Target, a protein-tyrosine-phosphatase from Streptomycetaceae: MSSRRRRVLVICKGNHCRSPIAALVIAEQSGSTLDVRSAGLRNWHVGKPAHPLMIEAAAALGYDLTHHRGQILDEGLLAWADDLIAVDEETAQAVQYLAGPNRPVHTLAPGIADPWGGGPDDFTNTILEIQRTVALLHEA

Starting design, a 65-residue minibinder: NRPLLRSVLREARRIRRAGSPAAARQFRELEARAIAEAGDDDKAQLRVRRIVYALMVGEDEEELV

The predicted pose of the binder on its target:
Amino acid sequence: MSSRRRRVLVICKGNHCRSPIAALVIAEQSGSTLDVRSAGLRNWHVGKPAHPLMIEAAAALGYDLTHHRGQILDEGLLAWADDLIAVDEETAQAVQYLAGPNRPVHTLAPGIADPWGGGPDDFTNTILEIQRTVALLHEA
Amino acid sequence: NRPLLRSVLREARRIRRAGSPAAARQFRELEARAIAEAGDDDKAQLRVRRIVYALMVGEDEEELV
């Protein structure tokens, strides 16, 4: 019936570290059957690239984040998405509130820790945790 | 709906400052009235929800209006 890919929006606080890489992981593990975008709850990084350490860690694991530019969750993105995925419970609560009570919001359980302020290993570990959590979603 | 959003912000601030045990109900009532006034304006509805949520949880107000 539908000829278009299902649209997935991944949200974190800043759209700087976690949600940009999470979008790439989800798209990859779906075999590119999903149209995946990411957004932030805050305007801190609108128009800016992903965190440099995340770009480096992602590249080492085969992901290209160099084209990412931050964006804020807005009404257009909410209307665009079929599925809403939050990187942690705090983000999920905010997204659920903004999207309204009848919109399902999923969480990457048990929640992806924010690597901001950490070293290169923290960024790598964040990607590995995302890969593991997303694999569990695709097995459902 | 700039006047609506300013009114919502002012009232949300008042509710937070008062710190009443009824604050959760007051935020819900404020939101419901403001959403009804916004009508089918999805942009205004989102901004209303963003303002109410931020004041309810004590977040930074910088991008609310």

The site combined a largely hydrophobic target patch (I72, L73, L78, A94, Y97, L98), edged by acidic D74 and E75, with loops bearing K13 and L41 through W44. Binder helix 3 lay across the patch, helix 2 reached target Y97, and the binder's acidic C-terminal loop met target R42. All structures and binding effects described here were computed, not measured.

## Candidate 1: K43W

Binder K43, in helix 3, rested against target E75. With tryptophan there, the candidate ranked lower than the start, which remained the working design. No reliable pose emerged, though losing a positive charge beside an acidic residue may have contributed.

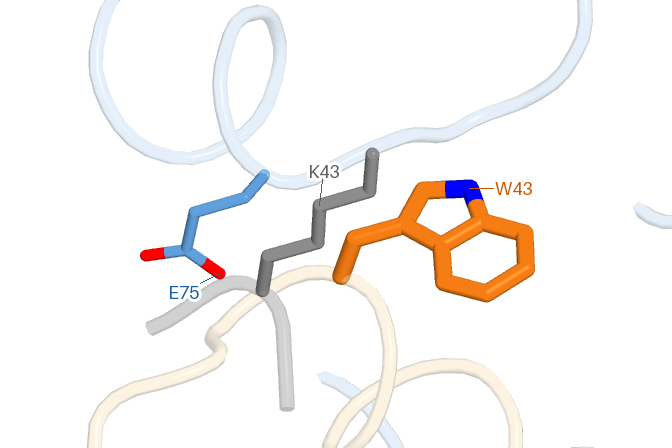
K43W beside target E75, with the old side chain in gray, the new one in orange and the target in blue. Here and below, any dashes link polar atoms that lie close in one sampled model; the discussion ignores those that don't recur across predictions.

## Candidate 2: E63D

Binder E63, in the C-terminal loop, formed a salt bridge with target R42. Shortening it to aspartate improved the modelled interface, and the mutation was kept. D63 retained the bridge, packed against target R42 and N43, and hydrogen-bonded to the N43 backbone. The shorter acid probably fitted closer to this loop.

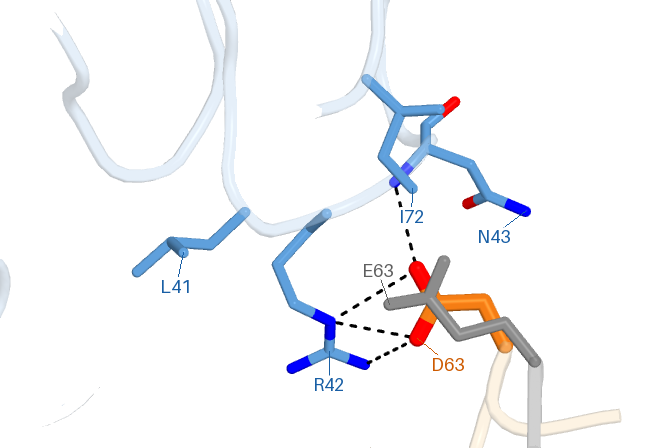
E63D with target L41, R42, N43 and I72.

## Candidate 3: K43E

This mutation reversed the charge of binder K43, next to target E75. The candidate underperformed badly in silico and was dropped. Its placement was uncertain, but repulsion from target D74 and E75 would fit a larger penalty than tryptophan had incurred.

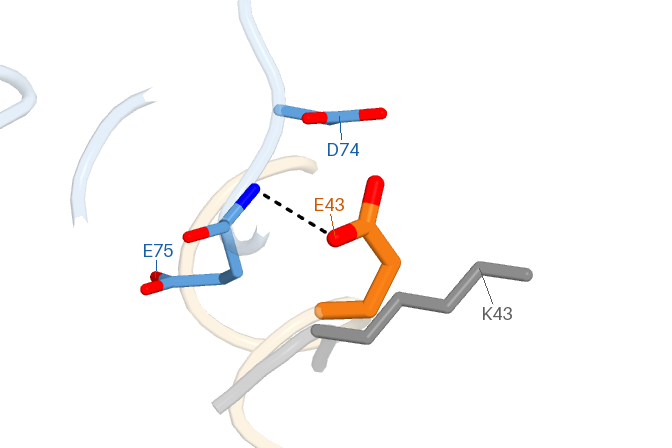
K43E near target D74 and E75.

## Candidate 4: R49K

Lysine replaced binder R49, which lay against target Y97 and L98 from helix 3. The candidate ranked higher and became the working design. K49 touched the same residues, so the contacts did not explain the gain.

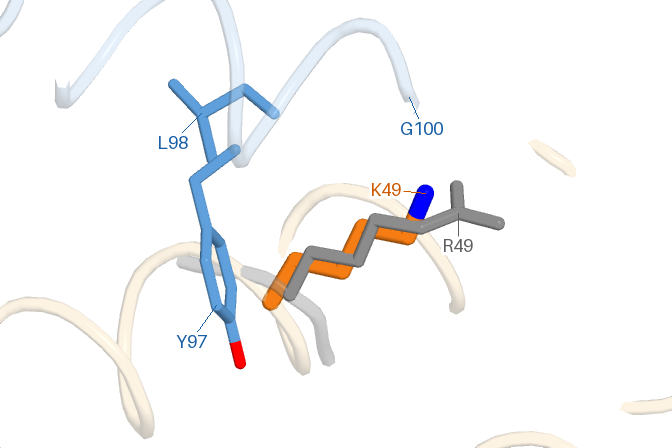
R49K with target Y97, L98 and G100.

## Candidate 5: D42R

Binder D42, a helix 3 residue touching target E75, became arginine. The ranking hardly moved, and D42 stayed. The arginine still met E75, while binder L46 lost its contact with that residue. Offering an opposite charge here brought no evident benefit.

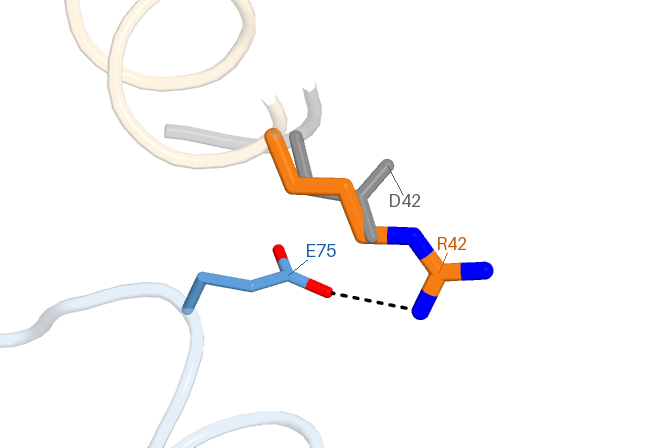
D42R beside target E75.

## Candidate 6: E59R

In the working design, binder loop residue E59 formed salt bridges with target K13 and R42, although it also sat near acidic E90. With arginine substituted, the binder was predicted to bind far more weakly, and E59 was retained. There was no dependable pose. Repulsion from K13 and R42 plausibly outweighed any attraction to E90.

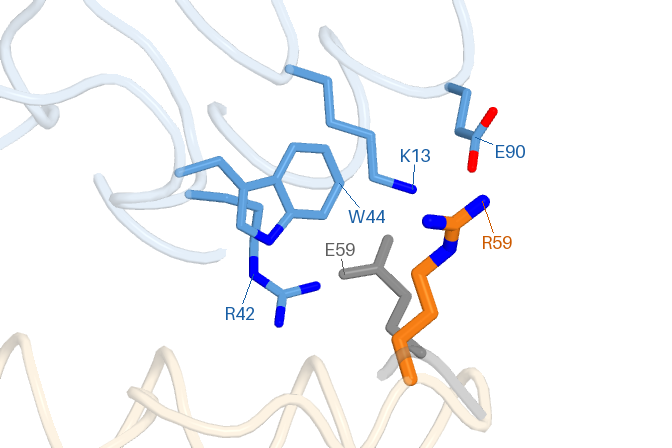
E59R laid onto the earlier design's pose, with target K13, R42, W44 and E90.

## Candidate 7: D60P

Proline replaced binder D60, a loop residue whose backbone hydrogen-bonded to target R42. The candidate performed about equally in silico and was not adopted. The backbone bond persisted, suggesting that the aspartate side chain was dispensable.

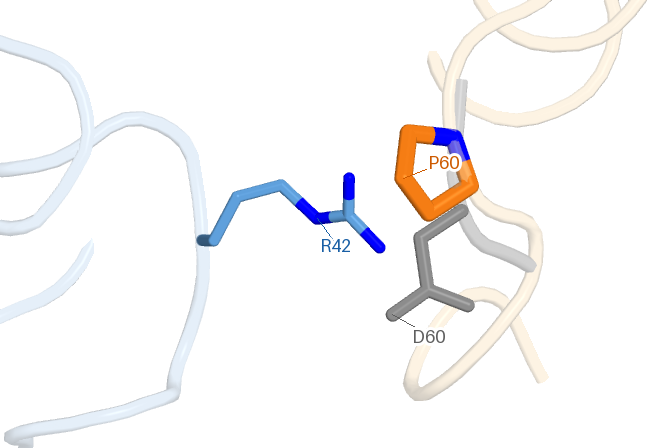
D60P near target R42.

## Candidate 8: E61G

Binder E61, also in the loop, only grazed target R42. Changing it to glycine improved the modelled interface greatly, and the mutation was carried forward. G61 remained peripheral, but binder K49 gained a hydrogen bond to the backbone of target Y97. Binder D63 added packing against target W44 and a bond from its own backbone to N43. Glycine's flexibility may have let the loop settle more favorably.

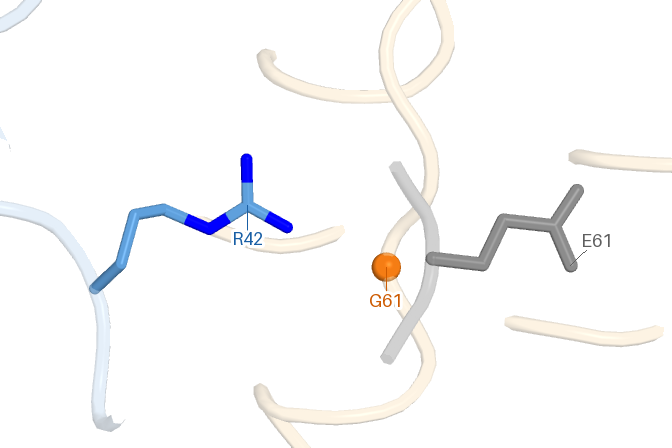
E61G near target R42.

## Candidate 9: K49A

Binder K49, which packed against target Y97 and L98 and hydrogen-bonded to their backbones, was trimmed to alanine. The candidate ranked far lower, so lysine stayed. The complex could not be modelled with confidence. Alanine presumably lacked the reach and hydrogen-bond donors that lysine and arginine both offer.

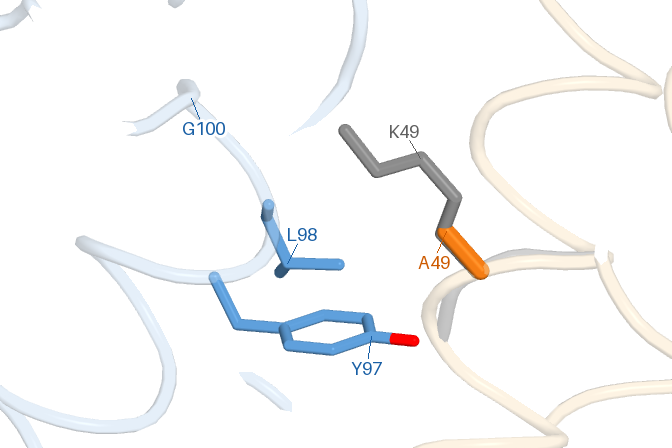
K49A superimposed on the earlier design's pose, with target Y97, L98 and G100.

## Candidate 10: D60W

Tryptophan took the place of binder D60, whose backbone bonded to target R42. The modelled interface deteriorated sharply, and the mutation was discarded. That bond survived and binder M56 gained contact with target Y97. However, binder K49 lost its bond to the Y97 backbone, D63 its backbone bond to target N43, and L64 its packing against R42. Since proline had been tolerated, the bulky ring may have disturbed the loop's conformation.

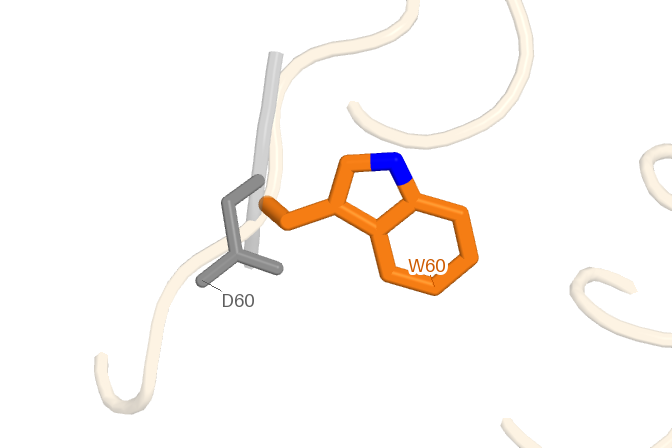
D60W, with no target residue near enough to be drawn.

## Candidate 11: D42K

Binder D42, in contact with target E75, was changed to lysine. Predicted binding was essentially unchanged, and the working design stood. K42 merely brushed E75, without forming a salt bridge.

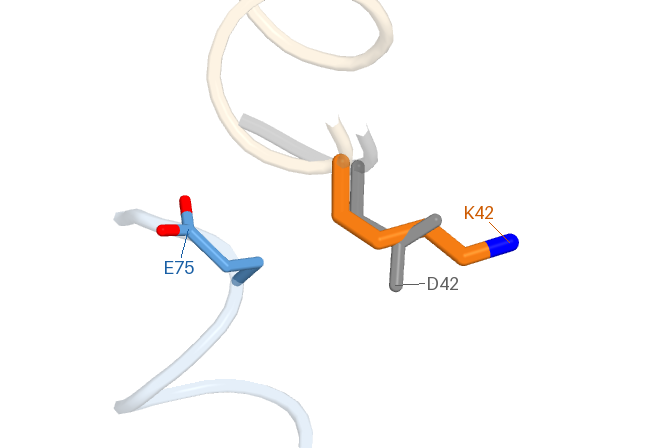
D42K beside target E75.

## Candidate 12: E59I

Isoleucine replaced binder E59, the salt-bridge partner of target K13 and R42. This candidate underperformed by a wide margin in silico and was set aside. It gave no trustworthy pose. With both a neutral and a positive replacement faring poorly, loss of the carboxylate was the likely common cause.

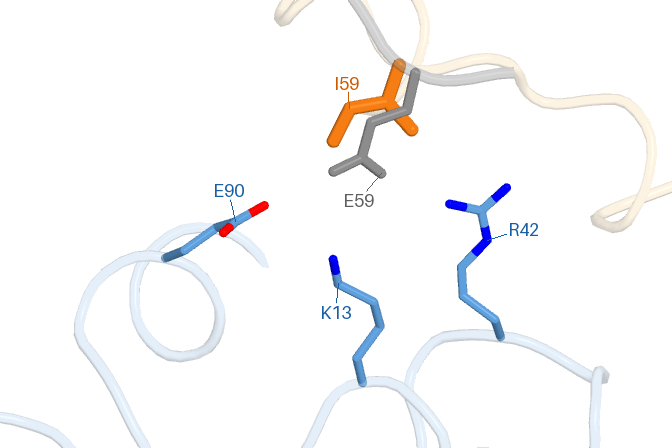
E59I with target K13, R42 and E90.

## Candidate 13: R50M

Binder R50, in helix 3, packed against target I72 and L98 and hydrogen-bonded to the L73 backbone. The methionine variant was predicted to bind more tightly and became the working design. M50 gave up the hydrogen bond but nestled against I72, L73 and L98, while binder D63 lost its backbone bond to target N43. A flexible, uncharged chain probably suited this hydrophobic patch better.

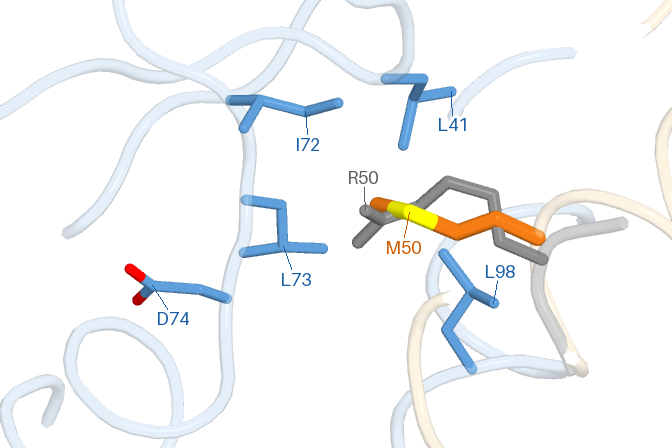
R50M among target L41, I72, L73, D74 and L98.

## Candidate 14: M50L

Binder M50, seated against target I72, L73 and L98, was exchanged for leucine. The candidate ranked lower, and methionine was kept. L50 held I72 and L98 but touched target L41 instead of L73, and binder K49 lost its bond to the L98 backbone. Shape seemed to matter alongside hydrophobicity, with the branched chain fitting less well.

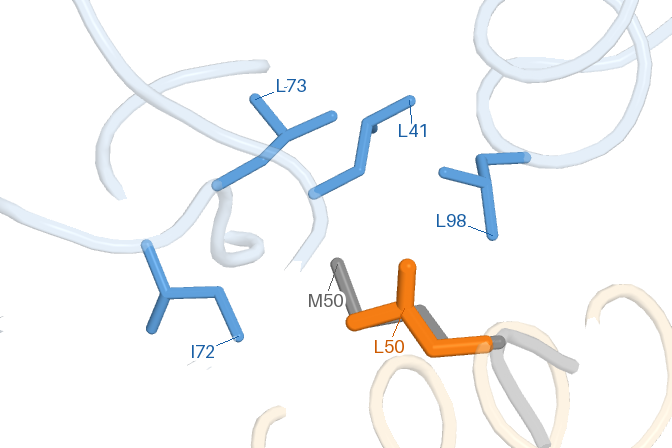
M50L among target L41, I72, L73 and L98.

## Candidate 15: D42E

Lengthening binder D42, beside target E75, to glutamate left the ranking about level, and the mutation was not taken up. E42 packed against E75 despite their like charges. Together with arginine and lysine, this suggested a position largely indifferent to charge.

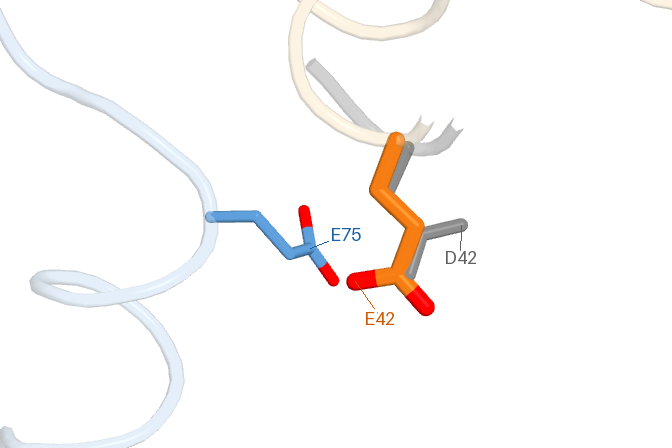
D42E beside target E75.

## Candidate 16: D63T

Binder D63 packed along target R42, N43 and W44, with a salt bridge to R42 and hydrogen bonds to W44 and the N43 backbone. With threonine there, the modelled interface deteriorated severely, so aspartate stayed. T63 had only W44 packing and a bond from its backbone to N43, and binder M50 shifted from target L73 to L41. Losing the carboxylate's polar contacts was the probable cause.

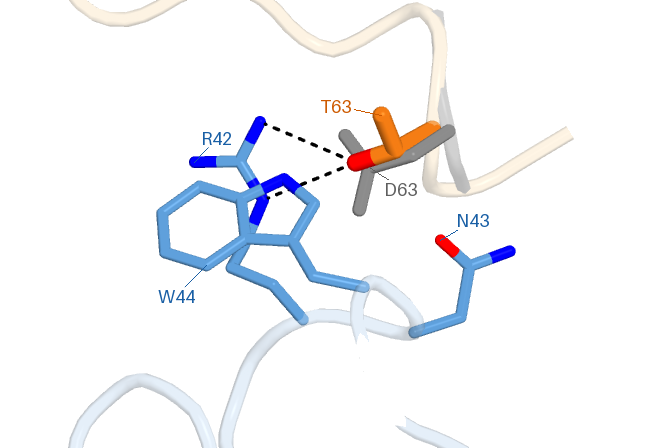
D63T with target R42, N43 and W44.

## Candidate 17: D63E

Binder D63, engaged with target R42 through W44, was returned to glutamate. The reversion underperformed in silico and was not kept. E63 preserved the packing and salt bridge, and its backbone bonded to target N43, but the hydrogen bonds to W44 and the N43 backbone disappeared. The charge apparently limited the damage, while the extra methylene spoiled the geometry.

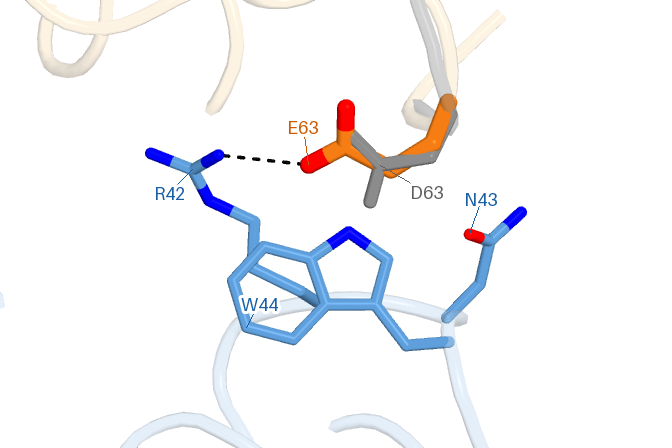
D63E with target R42, N43 and W44.

## Candidate 18: L46F

Phenylalanine replaced binder L46, which sat against target D74, E75, L78 and L98 from helix 3. The candidate ranked about the same, and leucine remained. F46 kept those contacts and added target L73, but binder M50 traded L73 for L41, and binder D42 lost touch with E75. The gains and losses may have cancelled.

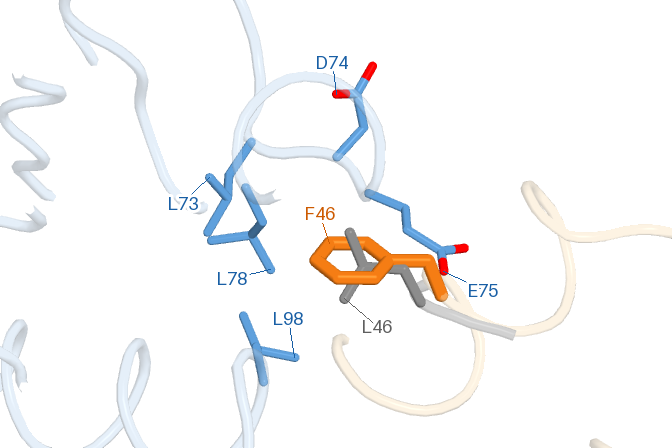
L46F among target L73, D74, E75, L78 and L98.

## Candidate 19: D63Y

Binder D63, the acid contacting target R42, N43 and W44, became tyrosine. The candidate was predicted to bind much more weakly and was rejected. Y63 lay against R42 and N43 and bonded to the backbone of target L41, but had no salt bridge or W44 contact. Binder M50 also lost target L73, E59 its bridge to target K13, and D60 its backbone bond to R42. The large neutral ring likely displaced the loop.

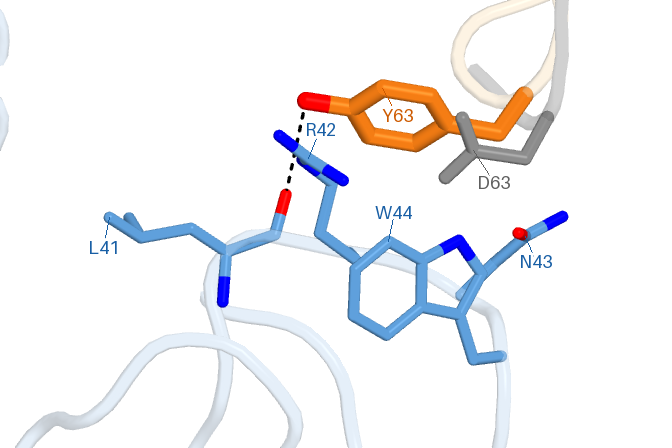
D63Y with target L41, R42, N43 and W44.

## Final design

The best design carried R49K, R50M, E61G and E63D. It ranked far higher than the start, and its interface was predicted with confidence.

Final sequence: NRPLLRSVLREARRIRRAGSPAAARQFRELEARAIAEAGDDDKAQLRVKMIVYALMVGEDGEDLV

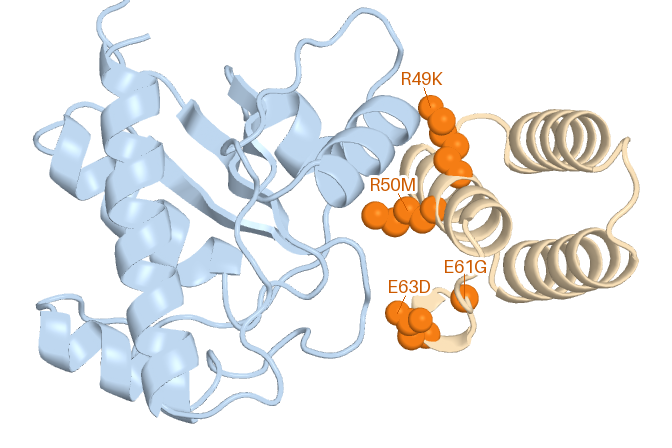
The whole final complex, with the target in pale blue, the binder in pale orange and the side chains that differ from the start as orange spheres.

## What the predictions favored

On the hydrophobic patch, the predictions favored methionine at binder position 50 over arginine or leucine, and lysine at 49 to reach target L98 and its backbone. Leucine and phenylalanine served about equally at 46. Binder E31 and Y53 contacted target Y97 but were never varied. Near target E75, binder position 42 accepted either charge, whereas 43 did best as lysine, despite making no direct contact in the final model.

Against the target's loops, the predictions favored glutamate at binder position 59, pairing with target K13 and R42, and the shorter aspartate at 63, fitting target R42, N43 and W44. Between these acids, position 60 contributed through its backbone and 61 did better as glycine, while binder L64 added packing against R42. The changes to avoid were removing either acid, trimming 49 to alanine, placing tryptophan at 43 or 60, and introducing a negative charge at 43.